Student: How does a nanobody grip a site where acidic and basic side chains crowd around a few hydrophobic ones? The target is a Streptomyces NIPSNAP family protein.

Target sequence: MITCVIDYTIDPAKIDAFEEFARRWIDLVNRHGGTHHGYYLPGEGASDKALALFSFPDLASYERYRMLFGQDPEFIAADAVRDDSSCVIRYERTFMRPLLPSDPQDSR

Starting nanobody: EVQLVESGGGLVQTGDSLRLSCAASGSVSYIYSMAWFRQAPGKQRELVARVYLNGVIRYADFAKVRFTISRDTAKQTVYLQMSSLRPEDTAVYYCAVFVFDDRYWGQGTQVTVSS

Structure prediction before any mutation:
């Protein structure tokens, strides 16, 4: 399992556009082989920082997902929400190996 | 890591044409979109034109008639043909390249249109 961590610098005046982009992107990840763990928006402190986390089972699943970015109309529409508004000033993507709590207590 | 090299800017007269180019190099395994943005003094950076891998092109309203974006996928290069330039087109023009979830910016090239 690989976890993608996106560290955003956003324009606070355009938070509504960022939220719309985020809602679309959560759905796209979940429908295309990933698990989205949510967007984390400004609360107290810095008004221009946001975080997104999502995971894929393996690199092959991630590669299939990323191949849709320039092809799939819904990915292109989500890009347009982000980029037409300029709500994202910059972002940094880091792949991380998750260290989660002990294996599930959900025995059968 | 991606490096972007922009060229084609300069000082021109009203009514002139310019062609901007931006070549991407480095760790480019998949570029799904390339774009031009501009930033005039005292204004926010704004989209001019963008092209996607599937051939979809988007233009800002001010660019639809006078500007043309094109892409050479083999060279990983994007072009912006600007025609009938006006003083209000004076700005720093930035190339943007989207690889995976990343976005990379060029250093910008100045376009100045005098009366």
């Amino acid at each position: 399992m690989i976890t993608c961590v996106i560290d955003y610098t956003i324009d606070p005046a355009k938070i509504d556009a960022f939220e719309e982009f985020a809602r679309r992107w959560i759905d796209l990840v979940n429908r295309h082989g990933g698990t989205h763990h949510g967007y984390y928006l400004p609360g107290e402190g810095a008004s221009d920082k946001a975080l997104a986390l999502f995971s894929f089972p393996d690199l092959a699943s991630y590669e299939r997902y990323r191949m849709l970015f320039g092809q799939d109309p819904e990915f292109i529409a989500a890009d347009a929400v982000r980029d037409d508004s300029s709500c994202v000033i910059r972002y940094e993507r880091t792949f991380m190996r998750p260290l989660l709590p002990s294996d599930p207590q959900d025995s059968r | 890591e991606v490096q972007l090299v922009e060229s084609g800017g300069g000082l021109v007269q009203t009514g002139d044409s310019l062609r901007l180019s931006c070549a991407a190099s480095g760790s480019v395994s998949y570029i799904y979109s390339m774009a031009w943005f501009r930033q005039a003094p005292g204004k926010q950076r704004e989209l001019v034109a963008r092209v996607y891998l599937n051939g979809v092109i988007r233009y800002a309203d001010f660019a639809k008639v006078r500007f043309t974006i094109s892409r050479d996928t083999a060279k990983q290069t994007v072009y912006l043909q600007m025609s009938s330039l006006r003083p209000e087109d004076t700005a720093v023009y930035y190339c943007a390249v989207f690889v995976f979830d990343d976005r990379y910016w060029g250093q910008g090239t100045q376009v100045t249109v005098s009366s």

Tutor: It must fit a mixed surface, including the target's acidic D79, D83 and D84, basic R66 and R93, and nonpolar F69 and I76. The structures and binding outcomes here come from structure prediction, not measurement. Numbering runs sequentially along each chain.

Student: Edits are all in the binder, each candidate judged against the best so far, the parent sequence. What does Y30Q do in CDR1?

Tutor: It ties in silico and is not kept. Tyrosine rests against target R66, while glutamine only grazes it, suggesting that this packing contributes little.

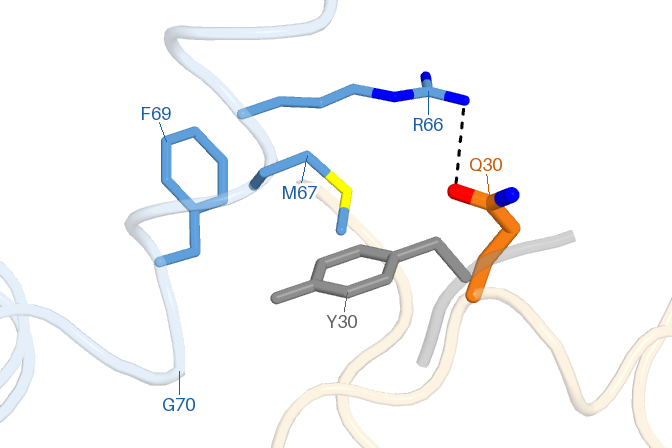
Y30Q near target R66 and M67, with the old side chain gray, the new orange and target residues blue. These views use one predicted model apiece and draw its polar contacts as dashes; the text goes by what most predictions agree on, which may be fewer bonds.

Student: And Y30F/D101A/D102Y?

Tutor: It is far inferior by the score, with no reliable placement. In CDR3, the original D101 hydrogen-bonds to target Y62 and pairs with R93. Alanine can do neither, a plausible cause, though the edits are not separated.

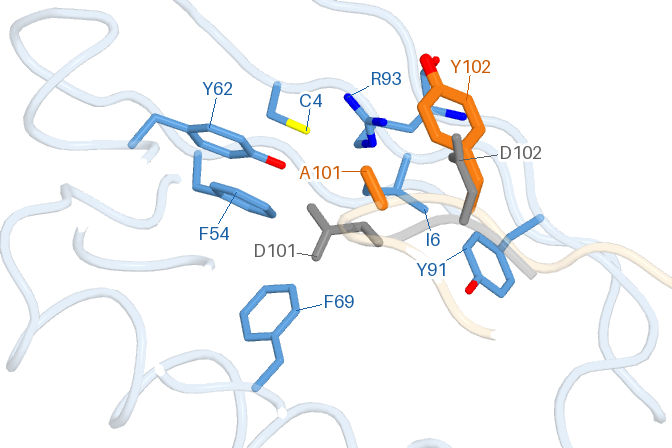
D101A and D102Y overlaid on the parent pose, near target Y62, Y91 and R93.

Student: What about R58Q in CDR2?

Tutor: It is predicted to bind more weakly. Packing on target A80 survives, but the salt bridge to D84 becomes a hydrogen bond, so the positive charge probably matters.

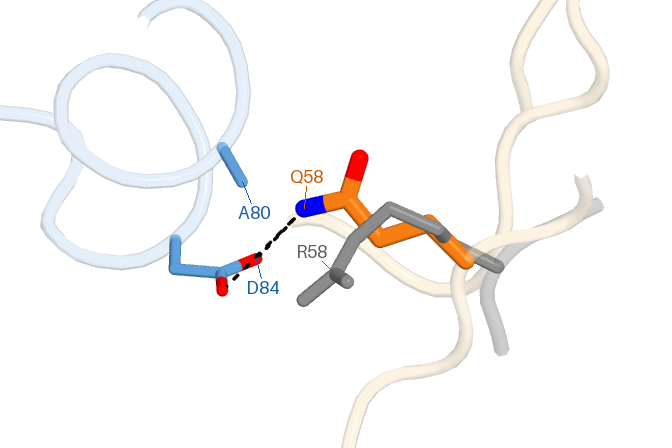
R58Q beside target A80 and D84.

Student: R103E, in CDR3?

Tutor: It outperforms in silico and becomes the parent sequence. Arginine pairs with target D83 and bonds to the V88 and I89 backbone; glutamate merely brushes Y91. Those losses cannot explain the gain, but adjustments elsewhere may: binder L47 settles against D83, and L53 gains a backbone bond to target G70.

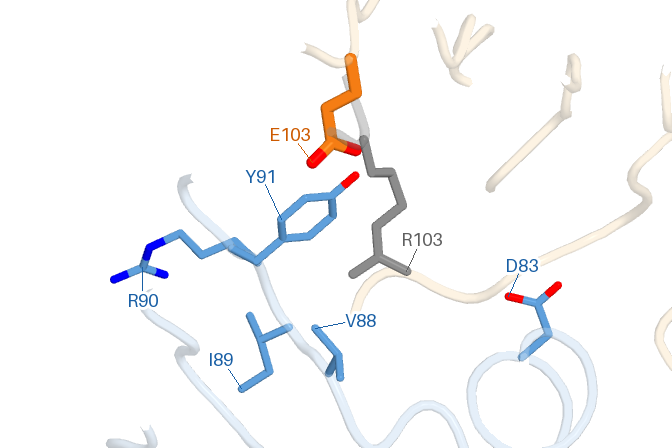
R103E near target D83, I89 and Y91.

Student: How does R50S/V99D/D102Q fare?

Tutor: It underperforms badly in silico, without a dependable pose. Serine cannot replace the salt bridge from R50, in CDR2, to target D83. That may contribute, as may the new charge at binder position 99, whose backbone bonds to target R66 in the parent.

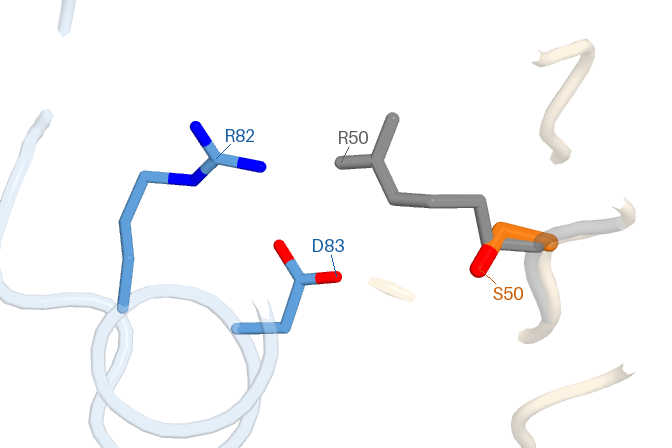
R50S overlaid on the parent pose, by target R82 and D83.

Student: And V56E/E103R?

Tutor: Predicted binding is weaker. Glutamate, like valine, lies against target I76, a greasy neighbor for a charge. Arginine regains target D83, but the pose shifts, and binder L47 leaves D83 while Y52 loses its bond to target D79. This fits the earlier preference for E103, though V56E could contribute.

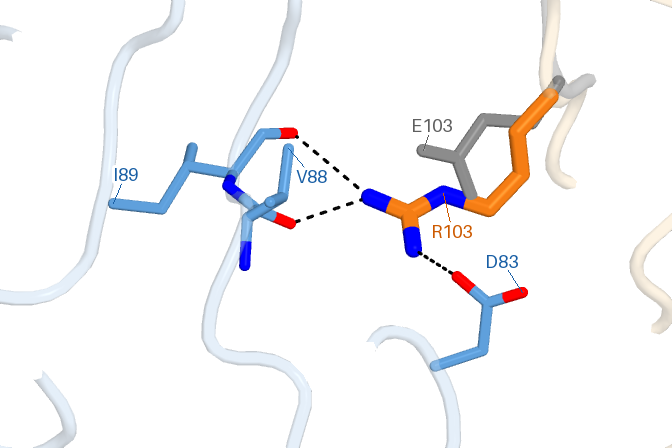
E103R near target D83, V88 and I89, with the old binder overlaid on the new pose.

Student: What happens with N54G/D102G?

Tutor: It is inferior by the score. In CDR2, G54 keeps the backbone bond to target G70 but lacks asparagine's packing and its bond to Q71. Position 102 makes little contact either way. Glycines may also loosen both loops.

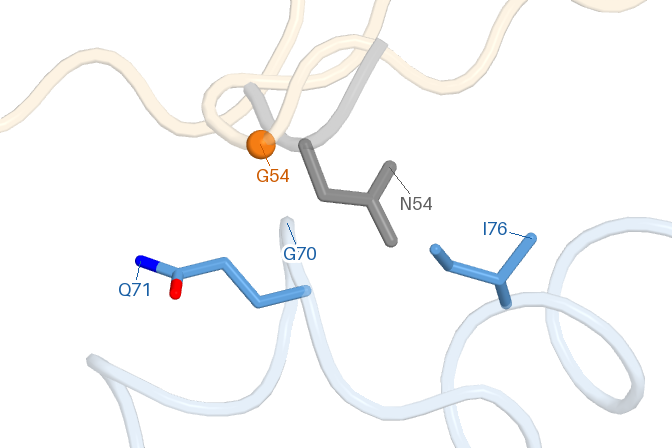
N54G beside target G70 and Q71.

Student: And Y32P/N54F?

Tutor: It comes out level in silico, so the parent stays. In CDR1, proline keeps contact with target G70 but loses F69, and F54 finds no lasting partner. The pose shifts and binder R50 pairs with target D79, perhaps compensating. N54 therefore seems dispensable in some settings.

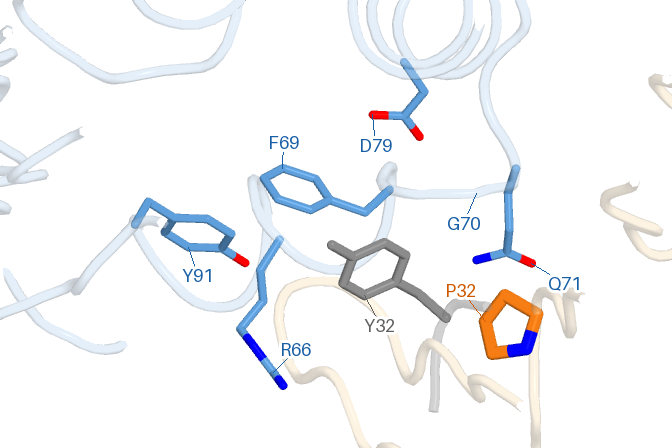
Y32P near target F69 and G70.

Student: What of Y30R/Y32F/Y52W?

Tutor: It is predicted to bind far more weakly, with no trustworthy pose. The parent's Y52, in CDR2, lies against target G70, I76 and D79 and hydrogen-bonds to D79. Bulkier tryptophan lacks that hydroxyl and may fit poorly, but either CDR1 edit could also be responsible.

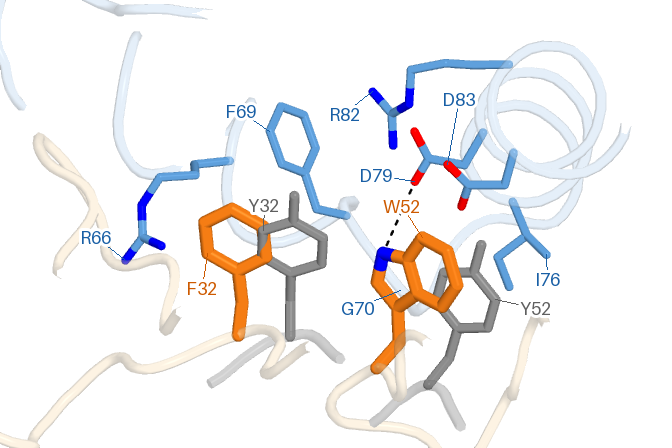
Y52W and Y32F near target F69, I76 and D79.

Student: Next, L53A/F100T?

Tutor: Superior by the score, it becomes the parent sequence. A53 still touches target G70 but loses Q71 and the backbone bond. T100, in CDR3, keeps its packing and backbone bond with target R66 but loses the bond to R93. These reduced contacts leave the gain unexplained.

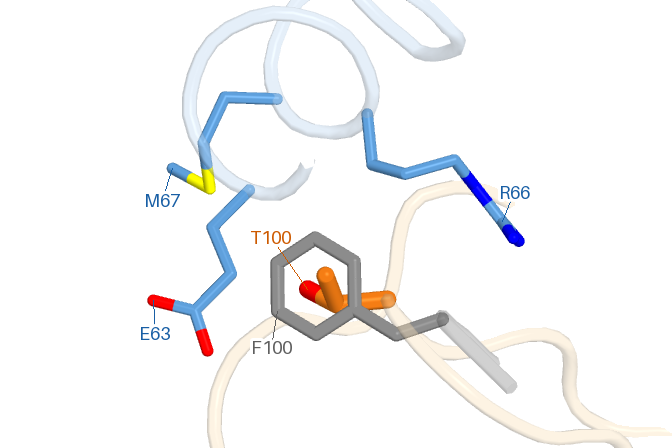
F100T beside target R66 and M67.

Student: And Y32A/F98W/T100F?

Tutor: It is predicted to bind more tightly, and all three edits carry forward. The restored F100 covers target M67 as well as R66, A32 still meets F69, and W98 skims Y91. Binder D101 also gains a bond to target Y62. Broader hydrophobic packing may help, but no edit can be credited alone.

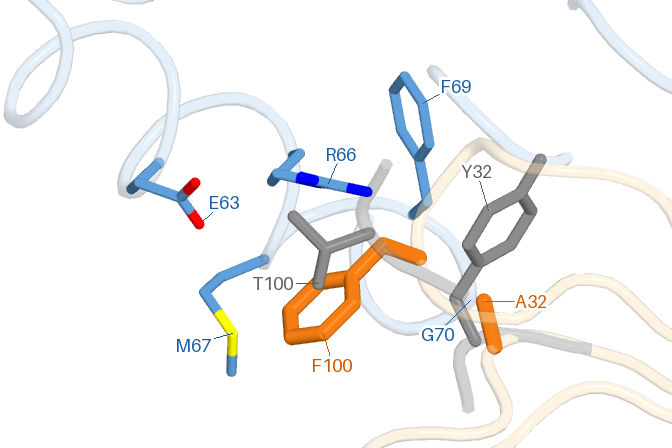
T100F and Y32A near target R66, M67 and F69.

Student: How about Y52D/R58N/D101A?

Tutor: It falls far behind by the score and cannot be placed with confidence. The edits remove side chains that engage target D79, D84, R66 and R93, and aspartate at binder position 52 may repel D79.

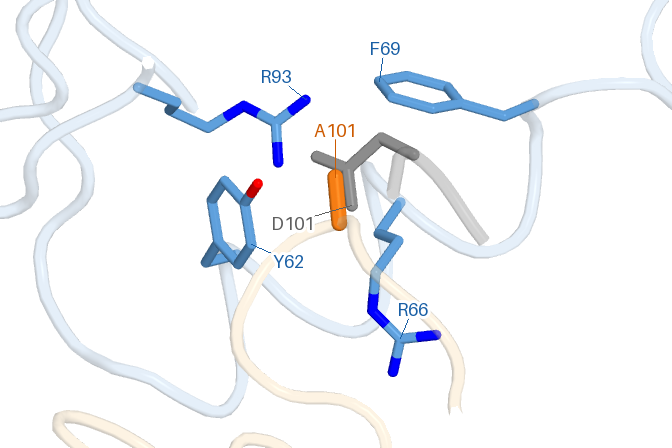
D101A near target Y62, R66 and R93.

Student: Y30S/A32M/R58F?

Tutor: It underperforms heavily in silico. S30 loses tyrosine's bonds to target F69 and Q71, while M32 extends its packing to M67 and G70. F58 lies against target D83 and D84 without a balancing charge, echoing the salt bridge lost with R58Q.

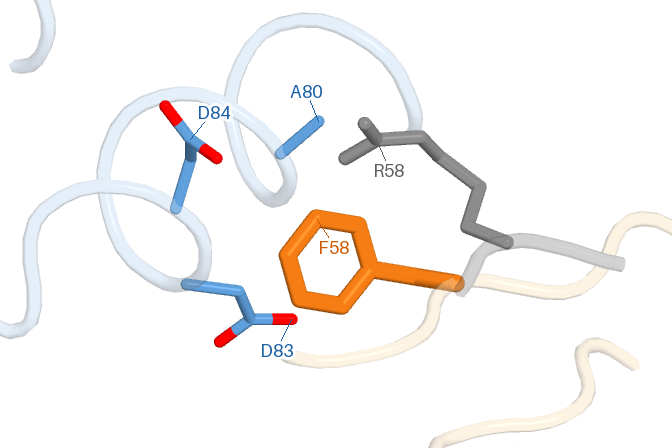
R58F beside target A80, D83 and D84.

Student: What about Y52F/F100I/D101E?

Tutor: Much weaker binding is predicted. F52 keeps target G70 and I76 but, lacking a hydroxyl, loses D79. I100 loses M67, and E101 retains only a backbone bond to R93. Even conservative edits can apparently undo a close fit when combined.

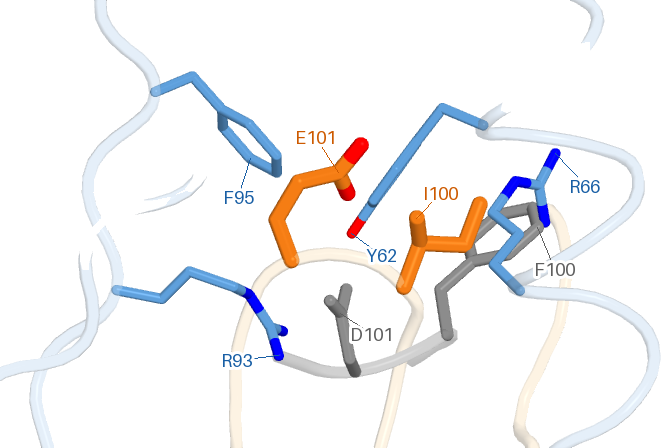
D101E and F100I near target R66 and R93, with the old binder overlaid on the new pose.

Student: And A53Y?

Tutor: It is about equal by the score and is not adopted. Tyrosine keeps the backbone bond to target G70 and adds packing on G70 and Q71, so extra contact here seems to buy little.

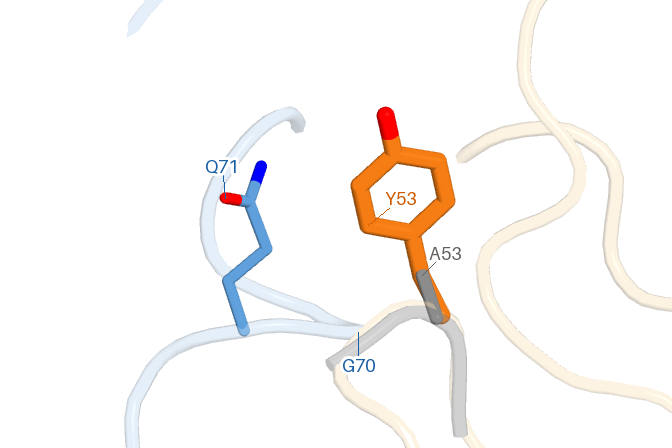
A53Y beside target G70 and Q71.

Student: What does Y30A/F100M/D101E do?

Tutor: It underperforms in silico. M100 still covers target R66 and M67, and this time E101 preserves aspartate's contacts. A30 loses the bonds to target F69 and Q71, making it a suspect, although the edits are not isolated.

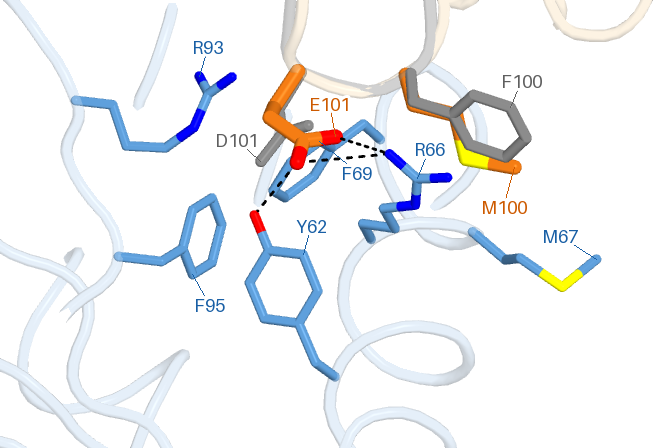
D101E and F100M near target Y62, R66, M67 and R93.

Student: And Y30W/Y52R/D102E?

Tutor: It is far inferior by the score, and no convincing pose emerges. In the parent, Y30 bonds to target F69 and Q71, Y52 to D79, and D102 pairs with R66 and R93. Larger replacements might disrupt any of these.

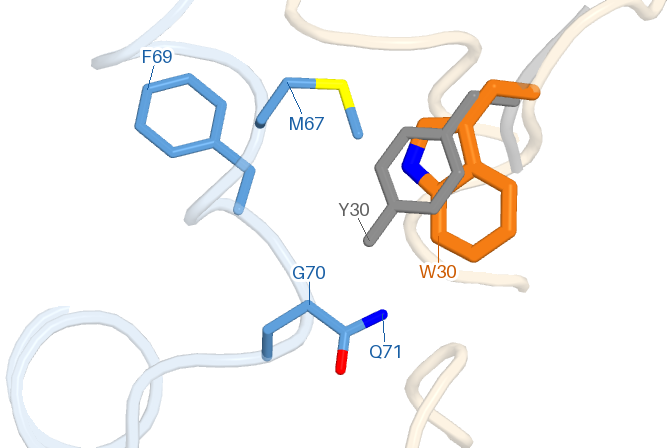
Y30W overlaid on the parent pose, near target F69 and Q71.

Student: Which design comes out best overall?

Tutor: The one carrying Y32A/L53A/F98W/E103 in place of the starting residues, the last from R103E. It is predicted to bind far more tightly than the start, with a confidently modelled interface.

Final sequence: EVQLVESGGGLVQTGDSLRLSCAASGSVSYIASMAWFRQAPGKQRELVARVYANGVIRYADFAKVRFTISRDTAKQTVYLQMSSLRPEDTAVYYCAVWVFDDEYWGQGTQVTVSS

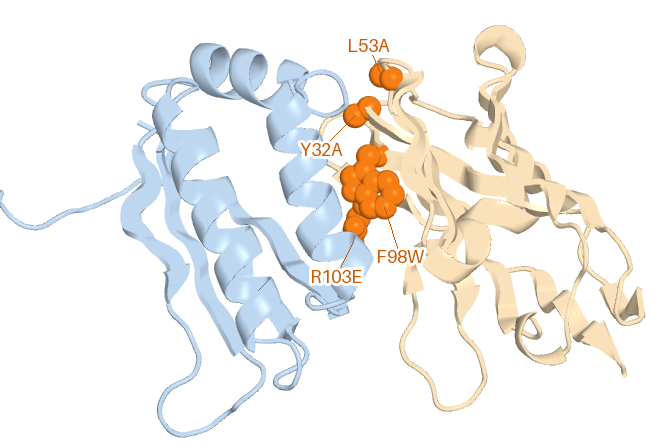
The final complex, with the target pale blue, the binder pale orange and side chains differing from the start as orange spheres.

Student: So what does this target want from a binder?

Tutor: The predictions favor matching charges at both ends of the site: binder R50 and R58 facing target D83 and D84, and binder D101 and D102 facing target R66 and R93. Between them, they favor tyrosine at 52 to cover target I76 and bond to D79, tyrosine at 30 to reach F69 and Q71, and phenylalanine at 100 over R66 and M67. CDR2 backbone bonds to target G70 complete the interface, and alanine suffices at binder positions 32 and 53.

They disfavor removing the charge at 58 and returning arginine to 103, despite its salt bridge. Replacing R50, Y52 or D101 also looks risky, though that evidence comes entirely from combined edits.